Fitting a helical minibinder to the strands of CcmA

A surface built from β-strands poses a chemical problem for a helical binder. Greasy and charged side chains lie close together on it, so the binder must cover the former without stripping the latter of water and leaving them unpaired. The target here is the cell shape determination protein CcmA from Alphaproteobacteria, and the binder has 94 residues. Every structure and every effect on binding described here comes from computation rather than experiment.

Target sequence: MEYKSNIQQKDKFKGNYFGTGEMILNGFFEGTIKIDKLYIRESANFIGHITAVEVFVHGNVKADIMTDKLHISSIGTVEGDIIYRSLKIDEGGFLKSSKVIKMSDKSILNNKVSKK

Starting binder sequence: SDEKMDEIYKEITDKMEIILKRYDGGANDAKELFLDLLDSLRKYLEEAKEEGDEDLVEFTLAMLKMNYRRHRDQLDLPEEDEEEIKKKVEEIEQ

Here is the predicted structure of the unmutated complex.
């Protein structure tokens, strides 16, 4: 069963959220989130720590992020340290980080790279 | 390597989730559980260094720093417990 959570523009959440499925954030979240897919909309602000399979940033994020895929849109901003496997920053997107660590690709890709 | 990074990522993330859930629920064992998390990272770091896997060393140190910050932000532990944790982290980082 797929789950979809939505935090509205005027909502403010402070705490920890551990779930599966998708979350669409339009309001304020401060704390730790673990989820499969996190969509941070233009009006949203996130402060804290993110663990997710995919993070799409169209709003403002000040967080440490651990994710497989991070996409920062042309109006998205991210400040914090990043552990990622795939990173896409659209033209105009902003990332300010002291440490950005790429997780190695899965063993199939790693084997091909090391042998070629 | 890649498979080891995934292993570390899952184990440490799962452990931290348990710590946060228990702490939020009023349990008083966050320090003990976080020290156990640090010991797991210590062992992974030692293995990575022994294998000469520089990328895995860097990844494991990043996991350590991020989870140290997460504990600082989310767990309100007594000062003496925080000093013990800080000392342990410093020992792991050398």
């Amino acid at each position: 069963m797929e789950y979809k959570s939505n935090i509205q523009q005027k909502d403010k959440f402070k705490g920890n959220y551990f779930g599966t499925g998708e979350m669409i954030l339009n309001g304020f979240f401060e704390g730790t989130i673990k989820i499969d897919k996190l969509y941070i909309r233009e009006s949203a602000n996130f402060i804290g720590h993110i663990t997710a399979v995919e993070v799409f940033v169209h709003g403002n994020v000040k967080a440490d992020i651990m994710t497989d895929k991070l996409h920062i849109s042309s109006i998205g901003t991210v400040e914090g340290d990043i552990i990622y496997r795939s990173l896409k920053i659209d033209e105009g997107g902003f990332l300010k980080s002291s440490k950005v660590i790429k997780m190695s690709d899965k063993s199939i890709l790693n084997n091909k790279v090391s042998k070629k | 390597s890649d498979e080891k990074m995934d292993e570390i990522y899952k184990e440490i993330t799962d452990k931290m989730e348990i710590i946060l859930k228990r702490y939020d629920g009023g349990a008083n064992d966050a320090k003990e559980l976080f020290l156990d998390l640090l010991d797991s990272l210590r062992k992974y770091l030692e293995e990575a260094k022994e294998e000469g896997d520089e990328d895995l060393v860097e990844f494991t140190l990043a996991m350590l720093k991020m989870n140290y910050r997460r504990h600082r932000d989310q767990l309100d532990l007594p000062e003496e417990d925080e000093e013990e944790i800080k000392k342990k982290v410093e020992e792991i980082e050398q």

Two binder helices form the starting interface. Helix 1 runs from the target's M103 and R85 to its F18 and N16. Helix 3 lies over the target's I83 and I101 and makes polar contacts with its D64, D81 and H49. Both chains have a methionine numbered 66. Each trial makes one mutation in the binder and compares it with the parent, the best design so far.

Trial 1 makes D14W in helix 1, and the binder is predicted to hold the target more loosely. The aspartate forms a salt bridge with the target's K34, whereas the tryptophan finds no lasting partner. Contacts also shift around the binder's M5 and R70, so the lost bridge need not be the cause. A large ring left without a partner may itself be a liability.

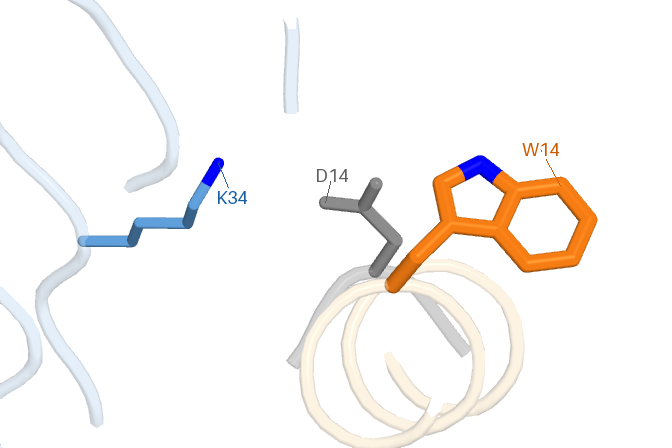
D14W beside the target's K34, with the old side chain in gray, the new one in orange and target residues in blue. Only one of the repeated predictions is pictured each time, with dashes for its possible hydrogen bonds; the discussion ignores those that don't recur across predictions.

For the M5A variant of trial 2, the predicted affinity declines. Near the start of helix 1, the methionine packs against the target's M103 and S104, while alanine only grazes M103. A long, flexible side chain seems to be needed to fill this space.

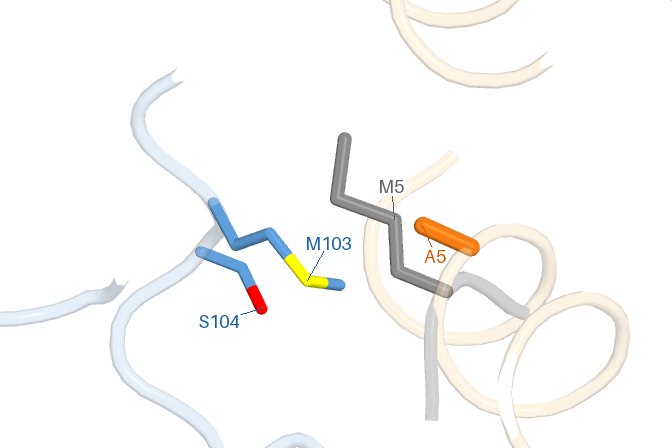
M5A with the target's M103 and S104.

With Y9F in trial 3, modelled binding holds steady. Removing the hydroxyl from this helix 1 residue removes a hydrogen bond to the backbone of the target's M66, but the ring still rests on the target's M66 and M103. The ring probably supplies most of what this position offers. The parent keeps its tyrosine.

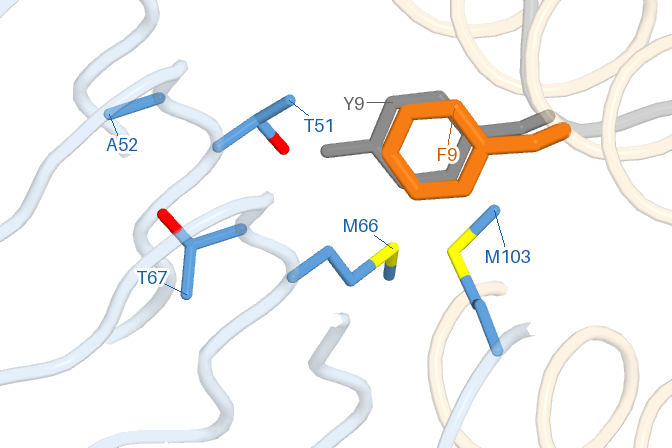
Y9F among the target's T51, A52, M66, T67 and M103.

In trial 4, N67R in helix 3 is expected to weaken the complex greatly. The asparagine makes only glancing contact with the target's M66, and with arginine no reliable arrangement of the complex emerges. There are thus no new contacts to interpret, although a long, charged side chain may be hard to accommodate beside that methionine.

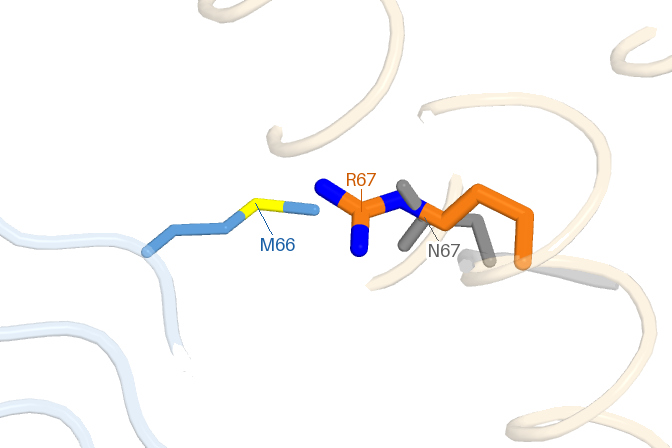
N67R near the target's M66.

Examined in silico in trial 5, D14V looks like neither a gain nor a loss. Like tryptophan, valine gives up the salt bridge to the target's K34 and makes no steady contact in its place. The bridge therefore appears dispensable, and the penalty in trial 1 more likely reflects something particular to tryptophan, such as its bulk.

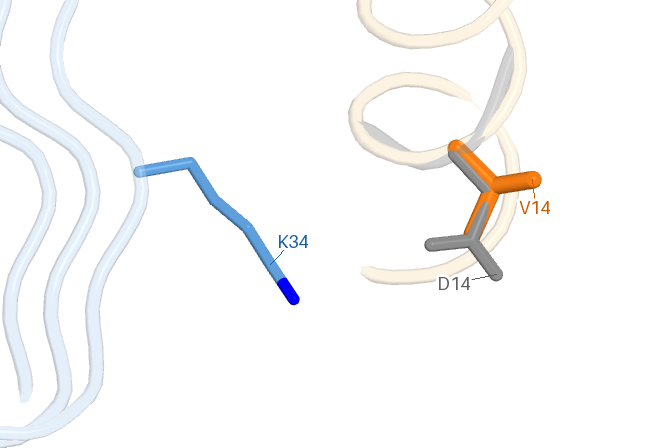
D14V beside the target's K34.

Taken on its own, E17W in trial 6 appears neutral for predicted binding. This helix 1 glutamate lies against the target's F18 and pairs with its K34, while tryptophan packs on both. Elsewhere, the binder's D14 loses its bridge to K34, and its E58 gains one to the target's K99. The gains and losses may simply cancel, and the starting design remains the parent.

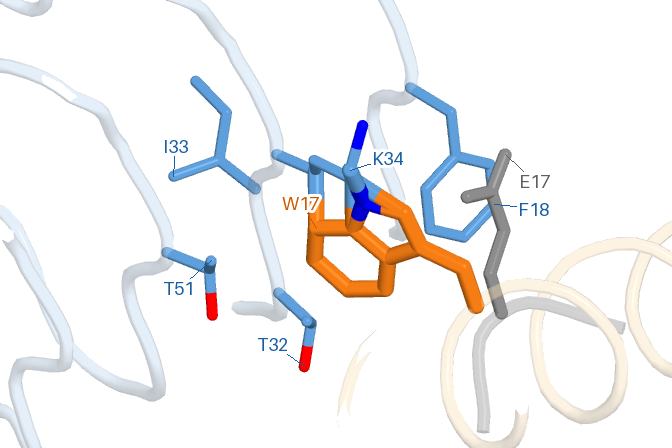
E17W among the target's F18, T32, I33, K34 and T51.

Trial 7 introduces D2T, and the binder is predicted to grip less tightly. At the tip of helix 1, the aspartate touches the target's S104 and D105, but threonine holds on to neither. The binder shifts on the target, its M5 leaves the target's M103 and S104, and its D6 loses a salt bridge to the target's R85. D2 may help seat this whole end of the helix.

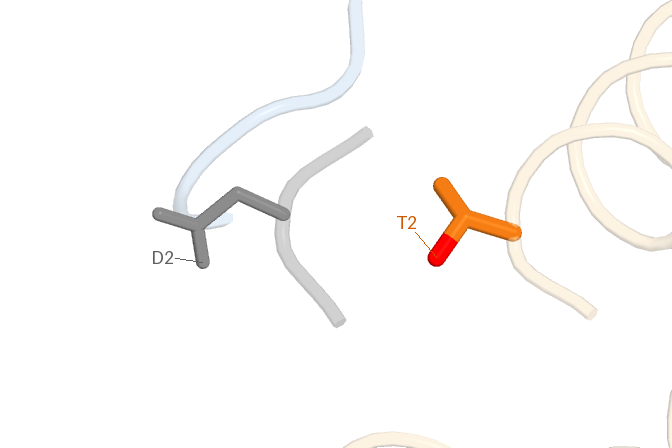
D2T, with the old binder laid onto the new pose and no target residue close enough to be drawn.

For the A62L variant of trial 8, the computed affinity improves. From helix 3, alanine reaches only the target's I83, whereas leucine also meets its D81, K99 and I101. Leucine plausibly fills an empty space, covering two isoleucines and the carbon portions of their charged neighbors. The binder's D14 loses its salt bridge along the way, another sign that the bridge matters little. A62L is carried forward into the new parent.

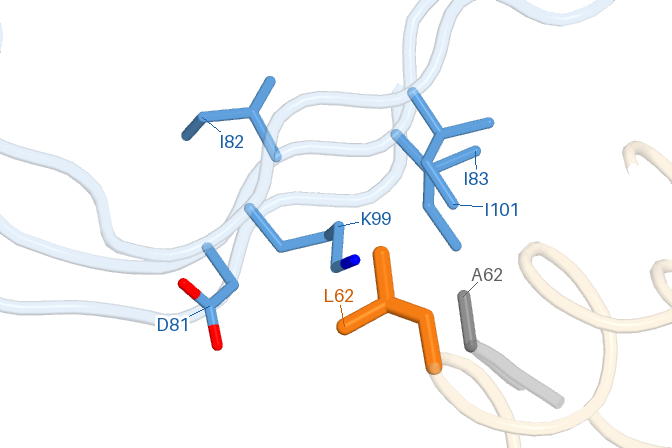
A62L with the target's D81, I82, I83, K99 and I101.

With L62F in trial 9, predicted binding weakens sharply. Phenylalanine touches everything leucine does and adds the target's I82. However, the binder's F59, M63 and M66 lose contact with the target's I101, I83 and D81, respectively. The rigid ring seems to overfill the space and push its neighbors out of place, so touching more residues need not mean fitting better. Leucine stays.

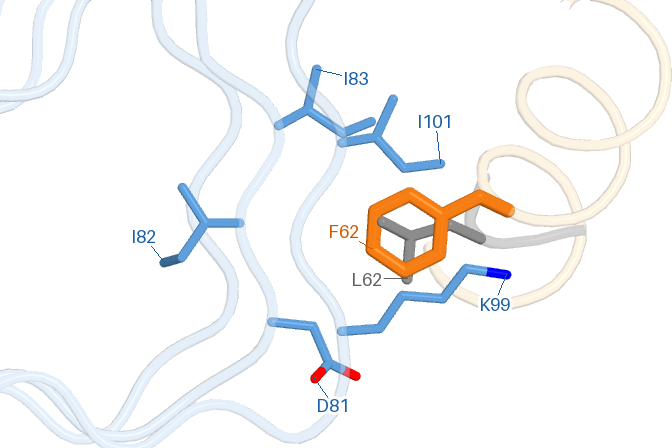
L62F with the target's D81, I82, I83, K99 and I101.

In trial 10, F59L is expected to strengthen the complex. One helical turn from L62, the parent's phenylalanine packs on the target's I83, I101 and M103. Leucine keeps the two isoleucines, while the binder's M63 loses touch with I83. Contacts alone do not explain the gain, though a smaller side chain may settle more easily beside L62. F59L joins A62L in the parent.

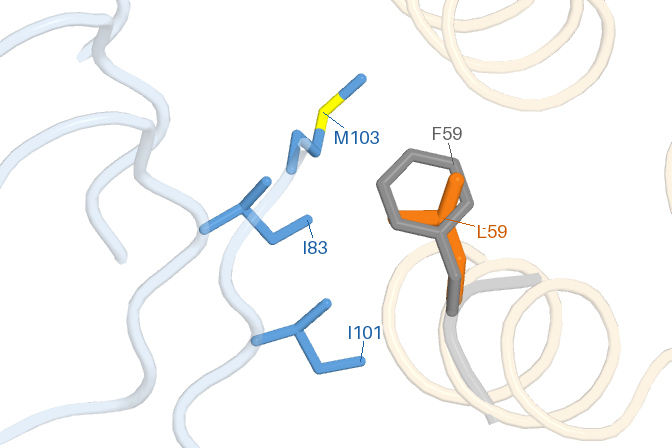
F59L against the target's I83, I101 and M103.

Modelled in trial 11, D6V looks like a step down in binding. The helix 1 aspartate forms a salt bridge with the target's R85, while valine merely brushes its M103, S107 and I108. The binder's Y9 also trades the target's I83 and M103 for I108 and L109. Unlike the bridge from D14, this charge pair seems to help hold the surrounding packing in place.

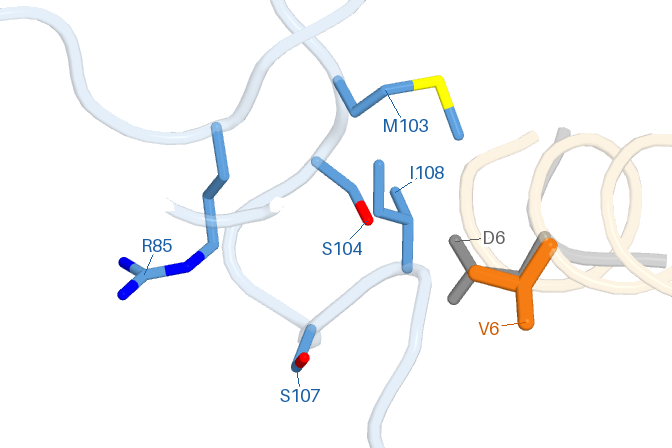
D6V with the target's R85, M103, S104, S107 and I108.

Taken alone, E17L in trial 12 appears to favor binding in the model. Leucine forfeits glutamate's salt bridge to the target's K34 but still packs on its F18 and K34. An aromatic ring and the carbon stem of a lysine make a reasonable bed for a nonpolar group. Since tryptophan brought no gain on an earlier parent, size and shape probably matter too. E17L is carried forward as well.

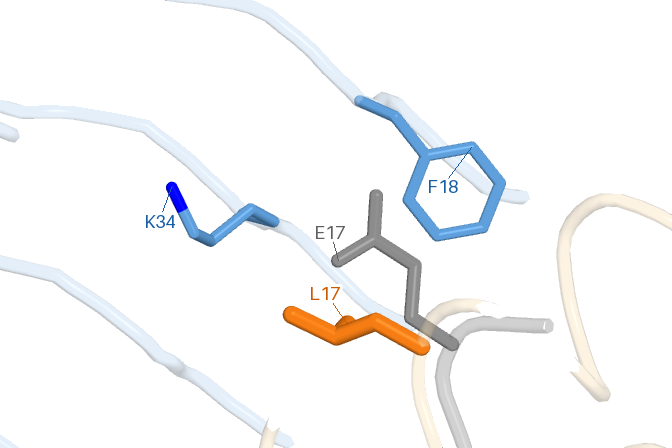
E17L against the target's F18 and K34.

Trial 13 makes K21V, one turn further along helix 1, and the binder is predicted to bind more loosely. Both lysine and valine touch the target's F18, but the binder's neighboring L20 loses the target's T32. Valine is short, branches at its β-carbon and is less suited to helices, any of which could disturb the local fit.

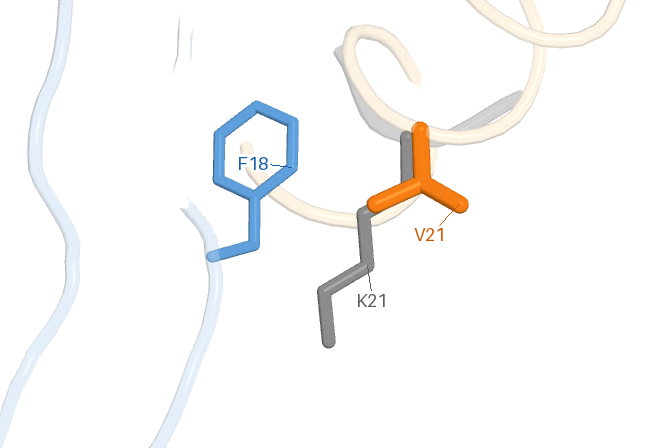
K21V beside the target's F18.

For the L59V variant of trial 14, the predicted affinity falls. In the current parent, leucine spans the target's I83, I101 and M103, but valine reaches only I101. The binder's Y9 also leaves the target's I83, and its R70 loses a hydrogen bond to the target's T51. Together with trial 10, this suggests a size optimum at leucine, with valine too short and phenylalanine too bulky.

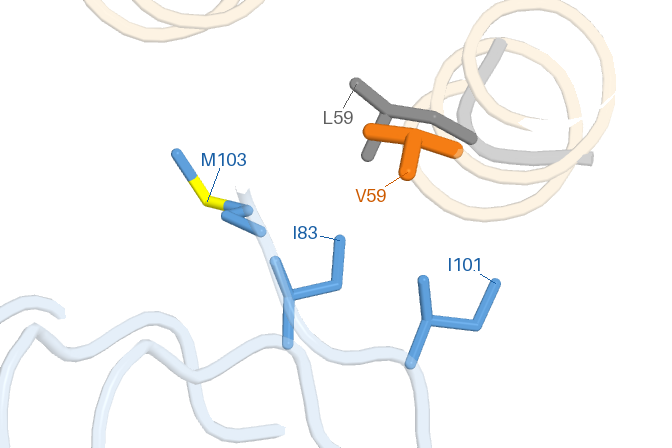
L59V with the target's I83, I101 and M103.

With D73N in trial 15, computed binding is essentially unchanged. The helix 3 aspartate makes a hydrogen bond to the target's H49, which asparagine hardly touches. That bond may contribute little because water can satisfy the same groups. The parent retains aspartate.

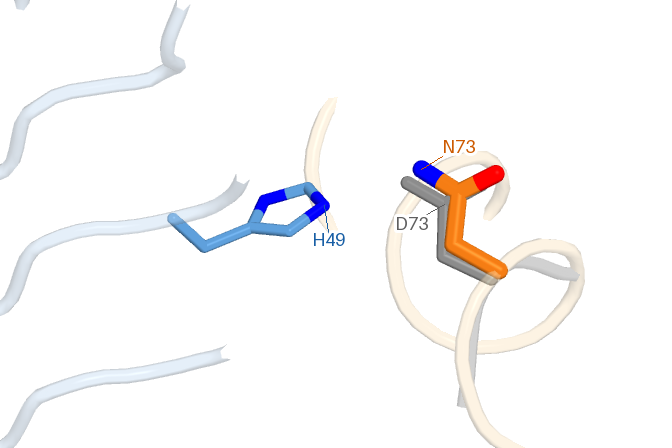
D73N beside the target's H49.

In trial 16, M5V is expected to weaken the complex substantially. Valine still touches the target's M103, as methionine does, but the binder's L59 loses M103 and its Y9 loses the target's I83, despite gaining a backbone hydrogen bond. These changes do not fully account for so large a drop. As with alanine, a shorter side chain seems unable to support the packing around it.

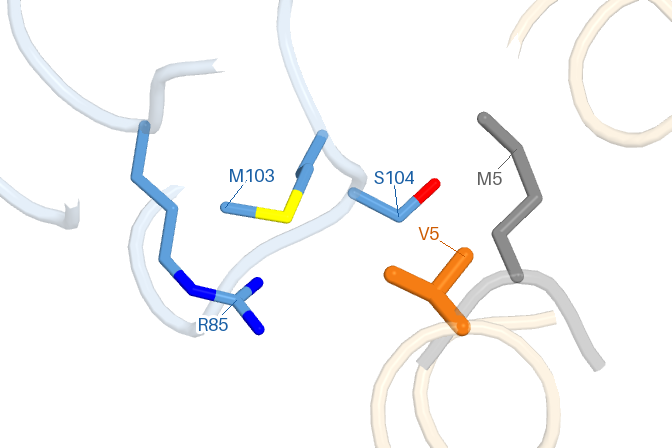
M5V with the target's R85, M103 and S104.

Tested in silico in trial 17, D6K looks like a major loss of binding. The salt bridge to the target's R85 disappears, and lysine only skims its M103, K106 and S107. Valine removes the same bridge at a smaller cost, so the added penalty plausibly comes from bringing a positive charge near the target's R85 and K106.

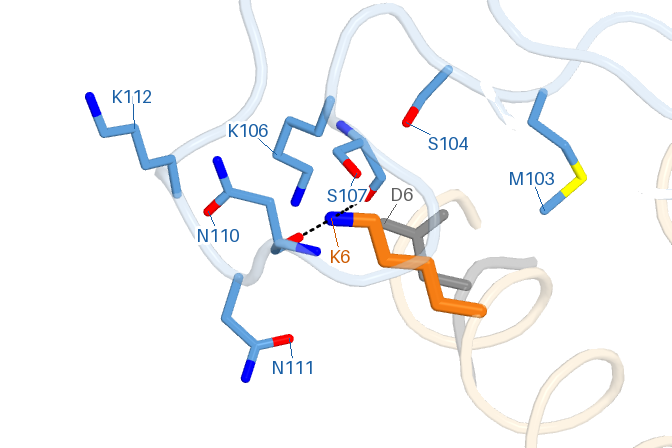
D6K among the target's M103, S104, K106, S107, N110, N111 and K112.

The best design overall is the one from trial 12, carrying E17L, F59L and A62L. It is predicted to bind far better than the starting design, and its interface is modelled with confidence.

Final binder sequence: SDEKMDEIYKEITDKMLIILKRYDGGANDAKELFLDLLDSLRKYLEEAKEEGDEDLVELTLLMLKMNYRRHRDQLDLPEEDEEEIKKKVEEIEQ

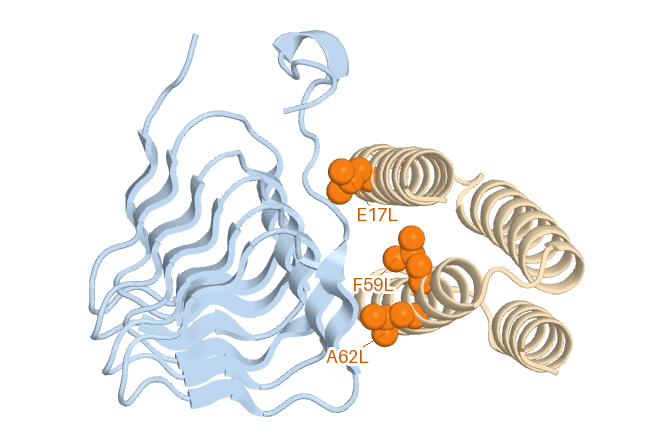
The final complex, with the target in pale blue, the binder in pale orange and the side chains that differ from the start as orange spheres.

The predictions favor a binder that covers this target's nonpolar patches with side chains of well-matched size. Over the target's I83, I101 and M103, that means leucine at binder positions 59 and 62, methionine at 5 and an aromatic ring at 9. Over the target's F18 and K34, it means leucine at 17, with lysine preferred to valine at 21. The binder's M66, R69 and R70 also make contacts in both the starting and final designs, although no trial tests their importance.

Among polar residues, the predictions favor aspartate at binder position 6, opposite the target's R85, and at 2, beside its S104. The salt bridges to the target's K34 and the hydrogen bonds from the binder's Y9 and D73 appear expendable. The changes to avoid in the binder are phenylalanine at 62, tryptophan at 14, shortened side chains at 5, valine at 59, arginine at 67 and any loss of the acid at 6, above all to a positive charge.